The target is an antitoxin VbhA domain-containing protein from unclassified Bosea.

Target sequence: MDAMPFSSLSDPIEIARAQAALDQAWSEIERLGVTFHGAPEGERARAAQIVAGLMSQSVSDEELVRRVVTRFIDLRG

Starting nanobody, numbered sequentially along the chain: QVQLVESGGGLVQVGGSLRLSCVVSGSISDNYVAGWYRQAPGKRREMVADIFASGTTYYAGSVKGRFTISRDNAKKTSYLQMNNVKPEDTGVYYCRLIKNSSYWGQGTQVTVSS

The predicted pose of the binder on its target:
Amino acid sequence: MDAMPFSSLSDPIEIARAQAALDQAWSEIERLGVTFHGAPEGERARAAQIVAGLMSQSVSDEELVRRVVTRFIDLRG
Amino acid sequence: QVQLVESGGGLVQVGGSLRLSCVVSGSISDNYVAGWYRQAPGKRREMVADIFASGTTYYAGSVKGRFTISRDNAKKTSYLQMNNVKPEDTGVYYCRLIKNSSYWGQGTQVTVSS
């Protein structure tokens, strides 16, 4: 497991939740078939940063995934 | 390029039903997220429902169990079936398509009256 994307989180339950959301959101992002502006690893890291930012917003696991996907597309340049 | 056209808005009585449609024109493959958002006067535009290319659906809590999003890729159309409508459902409804960027329709008015 890659622990670096969520190093700012200390609660193991929150880390697991964030990782699950990232995995699920990334699967949906890949399904969109869009051309990435940078390397795939950098784009996944950008998605992880969006997950981390949303962890503070007290949203459901389901809504977290939805927001990560939509914001990932809205924030790409 | 890609354009979205909503239809089906109008006046509906409390407790009634209404079906909104969003036709996608232009060249685009079916692997997109289709969604419906709404905006009441003086409020922020809010998500109502999304349907992902995987078929996974998401709903705002205020509409879950009452509204259903669906899509017909052969017709390049997404639908929002609105059942048991409430006064709080009044607003302008926008379809949205997400793929390489976000695309928005012009909006269709839904007014719930008693």
């Amino acid at each position: 497991m890659d622990a670096m994307p969520f190093s700012s989180l200390s609660d193991p339950i929150e880390i697991a939740r964030a990782q699950a959301a990232l995995d699920q959101a990334w699967s949906e992002i890949e399904r969109l078939g869009v051309t990435f502006h940078g390397a795939p690893e950098g784009e996944r890291a950008r998605a992880a940063q969006i997950v981390a930012g949303l962890m503070s917003q007290s949203v459901s696991d389901e809504e977290l995934v939805r927001r990560v996907v939509t914001r990932f597309i809205d924030l790409r340049g | 390029q890609v354009q979205l056209v909503e239809s089906g808005g109008g006046l509906v009585q409390v407790g009634g039903s209404l079906r909104l449609s969003c036709v996608v024109s232009g060249s685009i493959s079916d692997n997109y997220v289709a969604g419906w958002y709404r905006q009441a006067p003086g409020k922020r535009r809010e998500m109502v429902a999304d349907i992902f290319a995987s078929g996974t659906t998401y709903y705002a809590g205020s509409v879950k169990g009452r509204f259903t999003i669906s899509r017909d890729n052969a017709k390049k159309t997404s639908y929002l079936q609105m059942n048991n409508v409430k006064p709080e459902d009044t607003g302008v409804y926008y379809c949205r398509l997400i793929k390489n960027s976000s695309y928005w329709g012009q909006g269709t008015q839904v007014t719930v009256s008693s």

All structures and binding outcomes described here are computed predictions, not measurements.

## Round 1: positions 50 and 96

With D50->Y + R96->T, predicted binding is sharply reduced. In the starting nanobody, D50 in CDR2 forms a salt bridge with the target's R66, and R96 in CDR3 forms another with the target's D74. The edits remove both binder charges, and the variant cannot be placed on the target with confidence. Lost charge pairing is a likely cause, though the two edits cannot be judged separately.

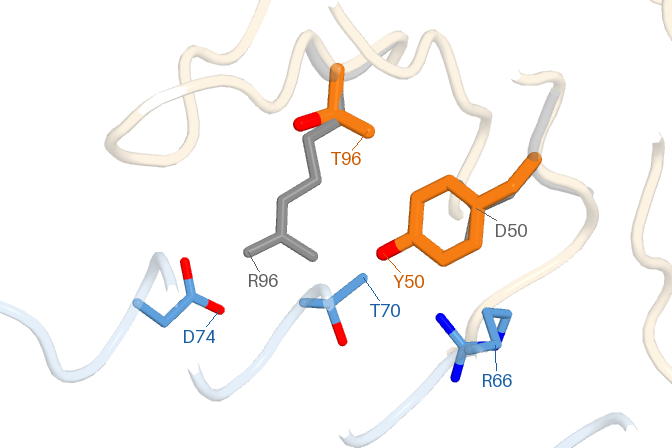
D50->Y + R96->T overlaid on the parent's pose, with old side chains in gray, new ones in orange and target residues R66, T70 and D74 in blue. Dashes in these pictures mark polar contacts in a single prediction; the text counts only contacts that most of the models share.

## Round 2: positions 52 and 99

F52->H + K99->V ranks far worse than the parent sequence, which is still the starting design. The binder's F52 rests against target residues E28, R66 and V69, while its K99 donates a hydrogen bond to the backbone of the target's L32. No reliable complex emerges after the edits. Histidine may be too polar for that patch, and valine has no side-chain donor to replace lysine's.

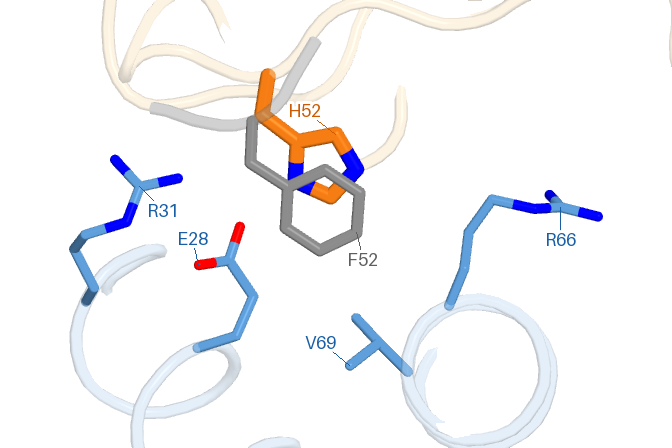
F52->H beside target residues E28, R31, R66 and V69.

## Round 3: positions 32 and 53

Y32->S + A53->D is computed to be strongly unfavorable. Binder position 32 only grazes the target's L32, before and after. A53 has no consistent partner, whereas D53 gains a salt bridge and a backbone hydrogen bond with the target's R31.

Elsewhere, the binder's V33 settles against target L32 and its N100 hydrogen bonds to the backbone of target T35, while its N31 loses a hydrogen bond to the L32 backbone. These changes, mostly gains, do not explain the drop.

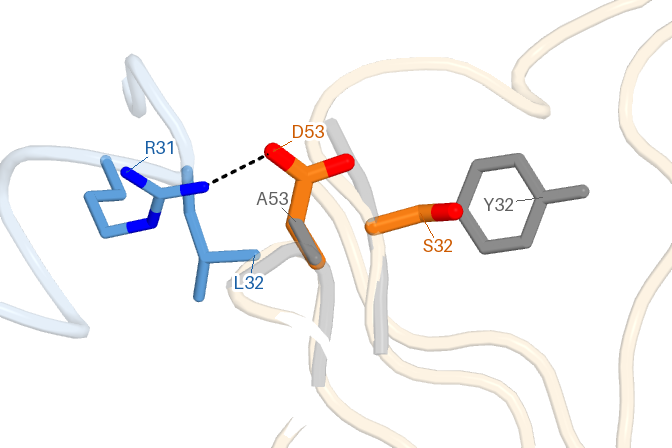
Y32->S + A53->D with target residues R31 and L32.

## Round 4: positions 58 and 98

Y58->V + I98->L improves predicted binding and becomes the parent sequence. V58 keeps the tyrosine's contacts with target E62 and R66. L98 still lies against target T70 and I73, and now also reaches V69. Leucine branches farther from the backbone than isoleucine, which may suit this largely nonpolar stretch of helix, although either edit could account for the gain.

The binder's R96 also loses its salt bridge to target D74 and ends up near the like-charged target R66, so that bridge appears dispensable.

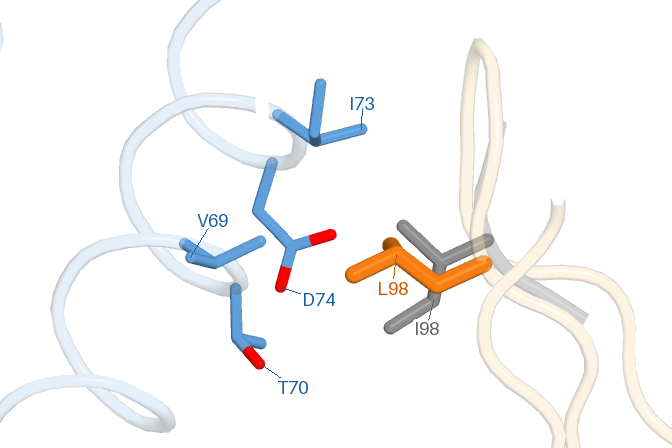
I98->L next to target residues V69, T70, I73 and D74.

## Round 5: positions 31 and 54

Predicted affinity is much lower for N31->Y + S54->R. In the parent, N31 in CDR1 touches target L32 and hydrogen bonds to the target backbone at R31 and L32. The binder's S54 hydrogen bonds to target E28 and sits against target R31. The variant has no dependable pose, but a long, positive side chain in place of serine could plausibly crowd the site and repel R31.

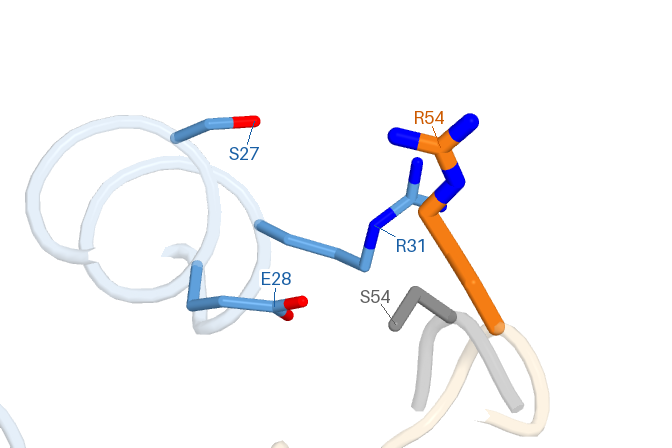
S54->R superimposed on the parent's pose, with target residues S27, E28 and R31.

## Round 6: positions 32, 54 and 101

Y32->V + S54->D + S101->D ranks far below the parent sequence, and its placement is uncertain. The binder's Y32 and S101 only brush target L32 and I73, respectively, which makes position 54 the natural suspect. Aspartate would put a negative charge beside target E28, where serine offers a hydrogen bond. The other two edits may contribute as well.

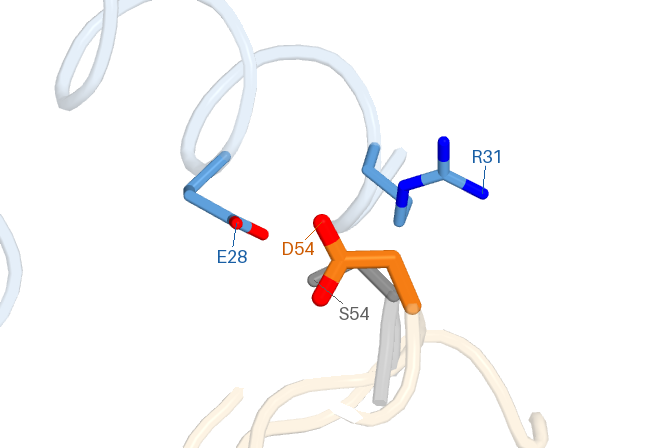
S54->D laid over the parent's pose near target residues E28 and R31.

## Round 7: positions 58 and 98

For V58->A + L98->D, predicted binding is greatly reduced, and no convincing complex forms in the model. Alanine offers less surface to target E62 and R66 than valine does. Aspartate brings a charge to the spot where leucine covers target V69, T70 and I73. Burying a carboxylate against nonpolar side chains is generally costly, which may be the larger problem here.

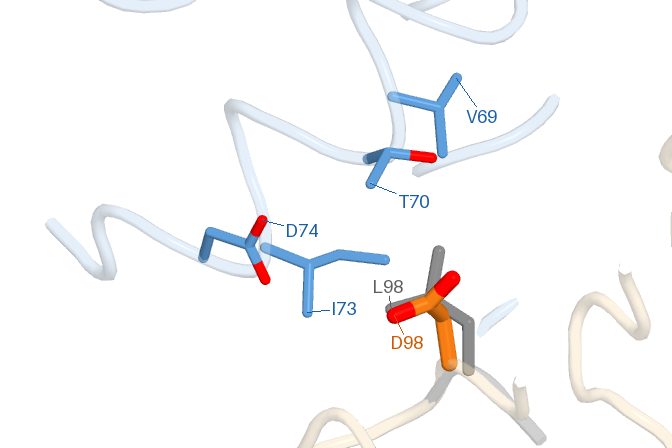
L98->D with target residues V69, T70, I73 and D74.

## Round 8: positions 58 and 99

V58->L + K99->L is computed to be highly unfavorable, leaving the binding geometry unresolved. Both tyrosine and valine fit against target E62 and R66 at binder position 58, so size alone is a weak argument against leucine. At binder position 99, leucine's side chain cannot hydrogen bond to the backbone of target L32. As in round 2, losing the lysine accompanies a large drop, but neither round isolates it.

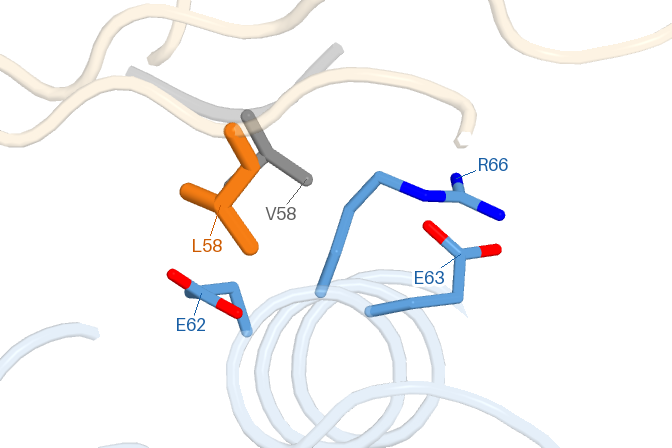
V58->L beside target residues E62, E63 and R66.

## Round 9: positions 52 and 98

F52->Y + L98->I gives much lower predicted affinity. Y52 still meets target E28 and R66, and I98 still meets target T70 and I73, but both let go of target V69. The binder's K99 also loses its hydrogen bond to the backbone of target L32.

In exchange, binder V33 touches that leucine and binder R96 regains its salt bridge to target D74. The result suggests that covering V69, keeping the K99 bond, or both, matters more than those gains.

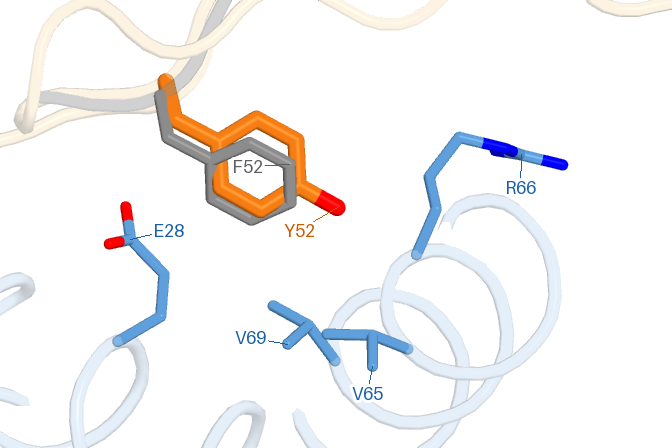
F52->Y among target residues E28, V65, R66 and V69.

## Round 10: positions 31 and 52

N31->Y + F52->M ranks better, and both edits join the parent sequence. Y31 stays against target L32 but gives up asparagine's hydrogen bonds to the target backbone. M52 keeps phenylalanine's contacts with target E28, R66 and V69, and the backbones of binder A53 and S54 now hydrogen bond to E28.

Flexible, nonpolar methionine may let CDR2 settle more snugly while still covering V69. Since N31->Y is tolerated here, S54->R looks the likelier cause of the drop in round 5.

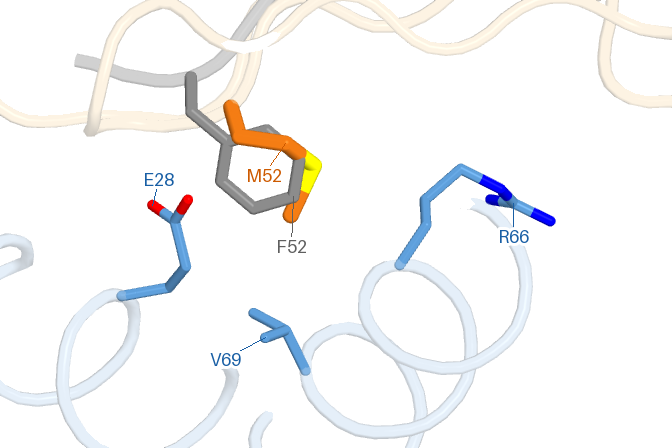
F52->M with target residues E28, R66 and V69.

## Round 11: positions 50 and 101

Predicted binding is heavily reduced by D50->E + S101->G, with no trustworthy pose to inspect. Glutamate retains the charge that D50 uses to pair with target R66, but its extra carbon may spoil the geometry of the salt bridge. The binder's S101 hardly touches target I73, though a glycine there could loosen CDR3.

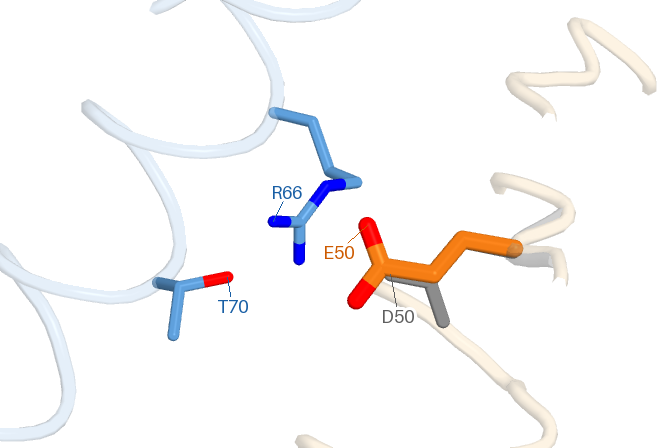
D50->E overlaid on the parent's pose, with target residues R66 and T70.

## Round 12: positions 56 and 101

T56->M + S101->G ranks worse than the parent sequence. M56 makes fuller contact with target E28, where threonine only skims E28 and E62. Binder position 101 trades a glancing contact with target I73 for one with D74.

The cost seems to fall on neighbors. The binder's A53 and S102 lose their hydrogen bonds to target E28 and D74, respectively, and its L98 slips off target V69. The drop is smaller than in round 11, which shares S101->G, hinting that D50->E does harm of its own.

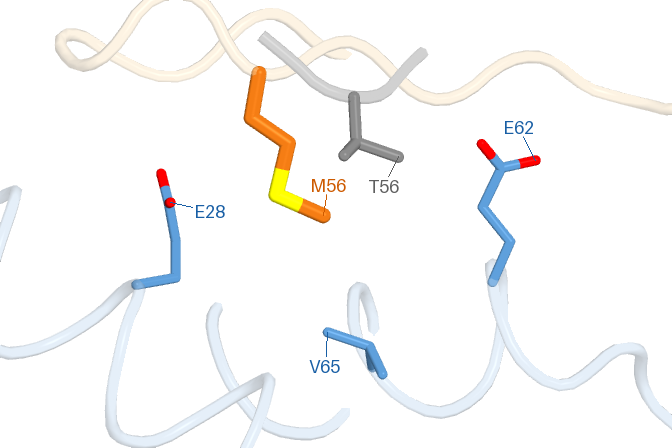
T56->M near target residues E28, E62 and V65.

## Round 13: positions 56, 57 and 101

Predicted affinity is higher with T56->K + T57->L + S101->R, and all three edits are carried forward. K56 only brushes target Q24 and E28, binder position 57 has no lasting contact before or after, and R101 grazes target I73 and D74. The binder's V58 loses a contact with target E63.

Direct contacts therefore do not explain the gain. One possibility is longer-range attraction between the added positive charges and this acidic face of the target.

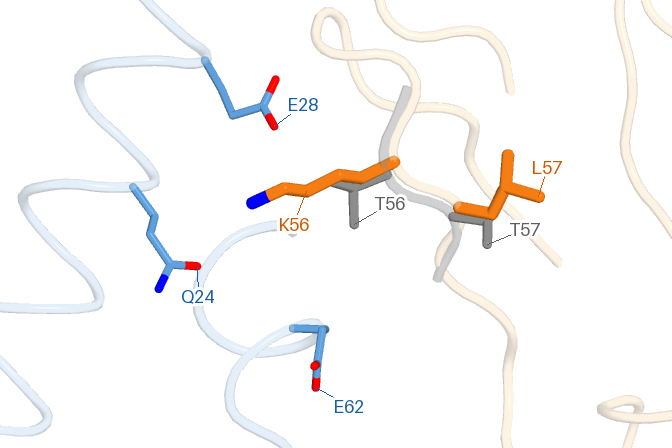
T56->K + T57->L with target residues Q24, E28 and E62.

## Round 14: positions 54 and 98

S54->I + L98->G is computed to be very unfavorable, and the nanobody has no well-defined position on the target. In the parent, S54 bonds to target E28 through both backbone and hydroxyl, and isoleucine lacks that hydroxyl. Glycine at binder position 98 removes the entire side chain covering target V69, T70 and I73. Either loss could be enough.

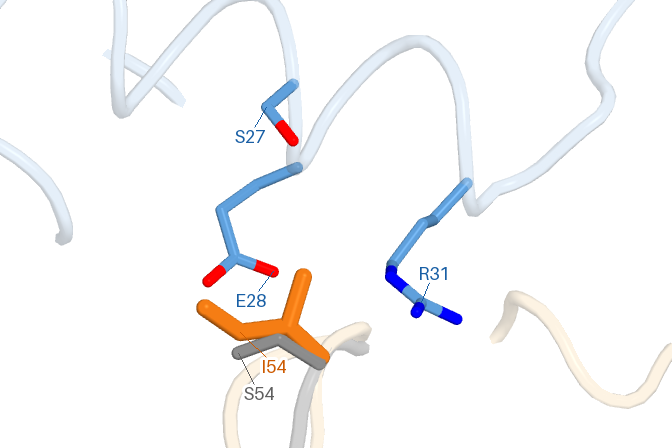
S54->I superimposed on the parent's pose beside target residues S27, E28 and R31.

## Round 15: positions 52, 56 and 98

M52->F + K56->S + L98->I ranks far worse and yields no reliable complex. The edits remove a peripheral positive charge near target E28 and restore the starting residues at the two binder positions that share target V69. F52 and I98 are compatible with the starting interface, so the size of the drop is hard to explain. Isoleucine's failure to reach V69 in earlier models may be part of it.

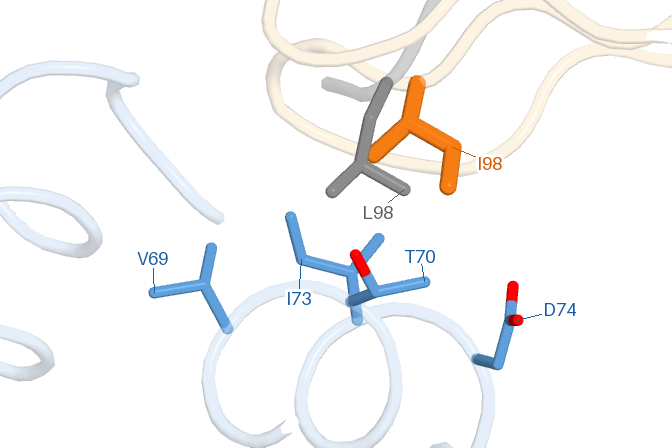
L98->I alongside target residues V69, T70, I73 and D74.

## Round 16: positions 32, 52 and 98

With Y32->M + M52->K + L98->T, predicted affinity is far lower and the pose is uncertain. The parent's Y32 has only marginal contact with target L32, but its M52 and L98 both press against target V69. A charged lysine and a shorter, more polar threonine probably make poor partners for that hydrophobic spot.

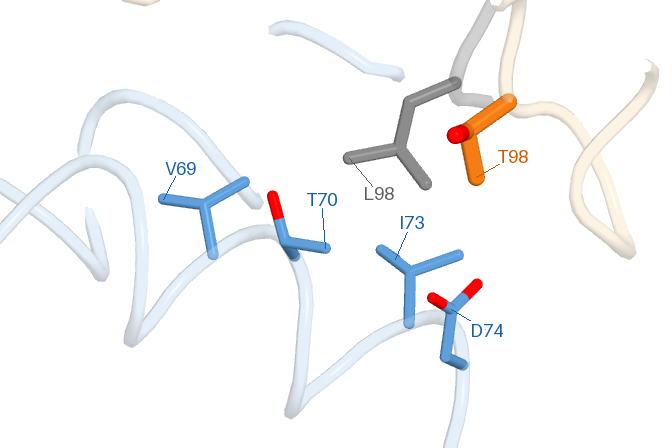
L98->T laid over the parent's pose, with target residues V69, T70, I73 and D74.

## What this target wants

The best design comes from round 13 and ranks far better than the start. It carries N31->Y + F52->M + T56->K + T57->L + Y58->V + I98->L + S101->R, and its interface is predicted with confidence.

Final sequence: QVQLVESGGGLVQVGGSLRLSCVVSGSISDYYVAGWYRQAPGKRREMVADIMASGKLVYAGSVKGRFTISRDNAKKTSYLQMNNVKPEDTGVYYCRLLKNRSYWGQGTQVTVSS

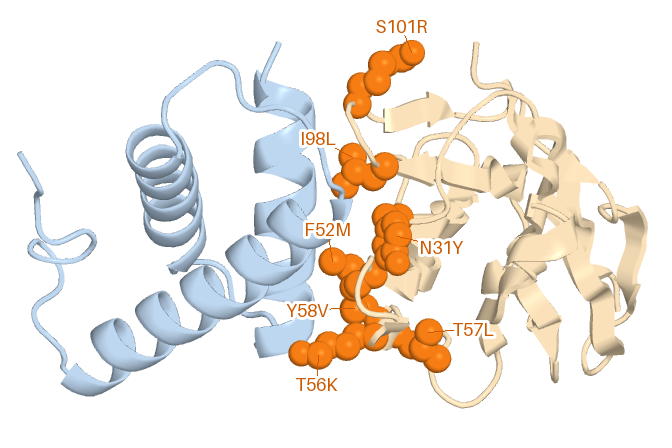
The whole final complex, with the target in pale blue, the binder in pale orange and side chains that differ from the start as orange spheres.

The predictions favor nonpolar cover for the target helix at V69, T70 and I73. Binder L98 spans all three, and M52 joins it on V69. Variants with polar, charged or tiny residues at these positions rank far worse, as do those returning to I98.

The target's R66 is a second anchor. It forms a salt bridge with the binder's short, acidic D50, hydrogen bonds to framework Y37, and lies against binder M47, M52 and V58. Around this core, the favored design keeps a small hydroxyl side chain at 54 for target E28, lysine at 99 for the backbone of target L32, and serine at 102 for target D74. Positive charges at the binder's edge positions 56 and 101 appear welcome.

Because every edit is tested in combination, these preferences are inferences. Together they argue against replacing the binder's D50, S54 or K99, placing glycine at 101, or counting on an extra salt bridge to improve predicted binding.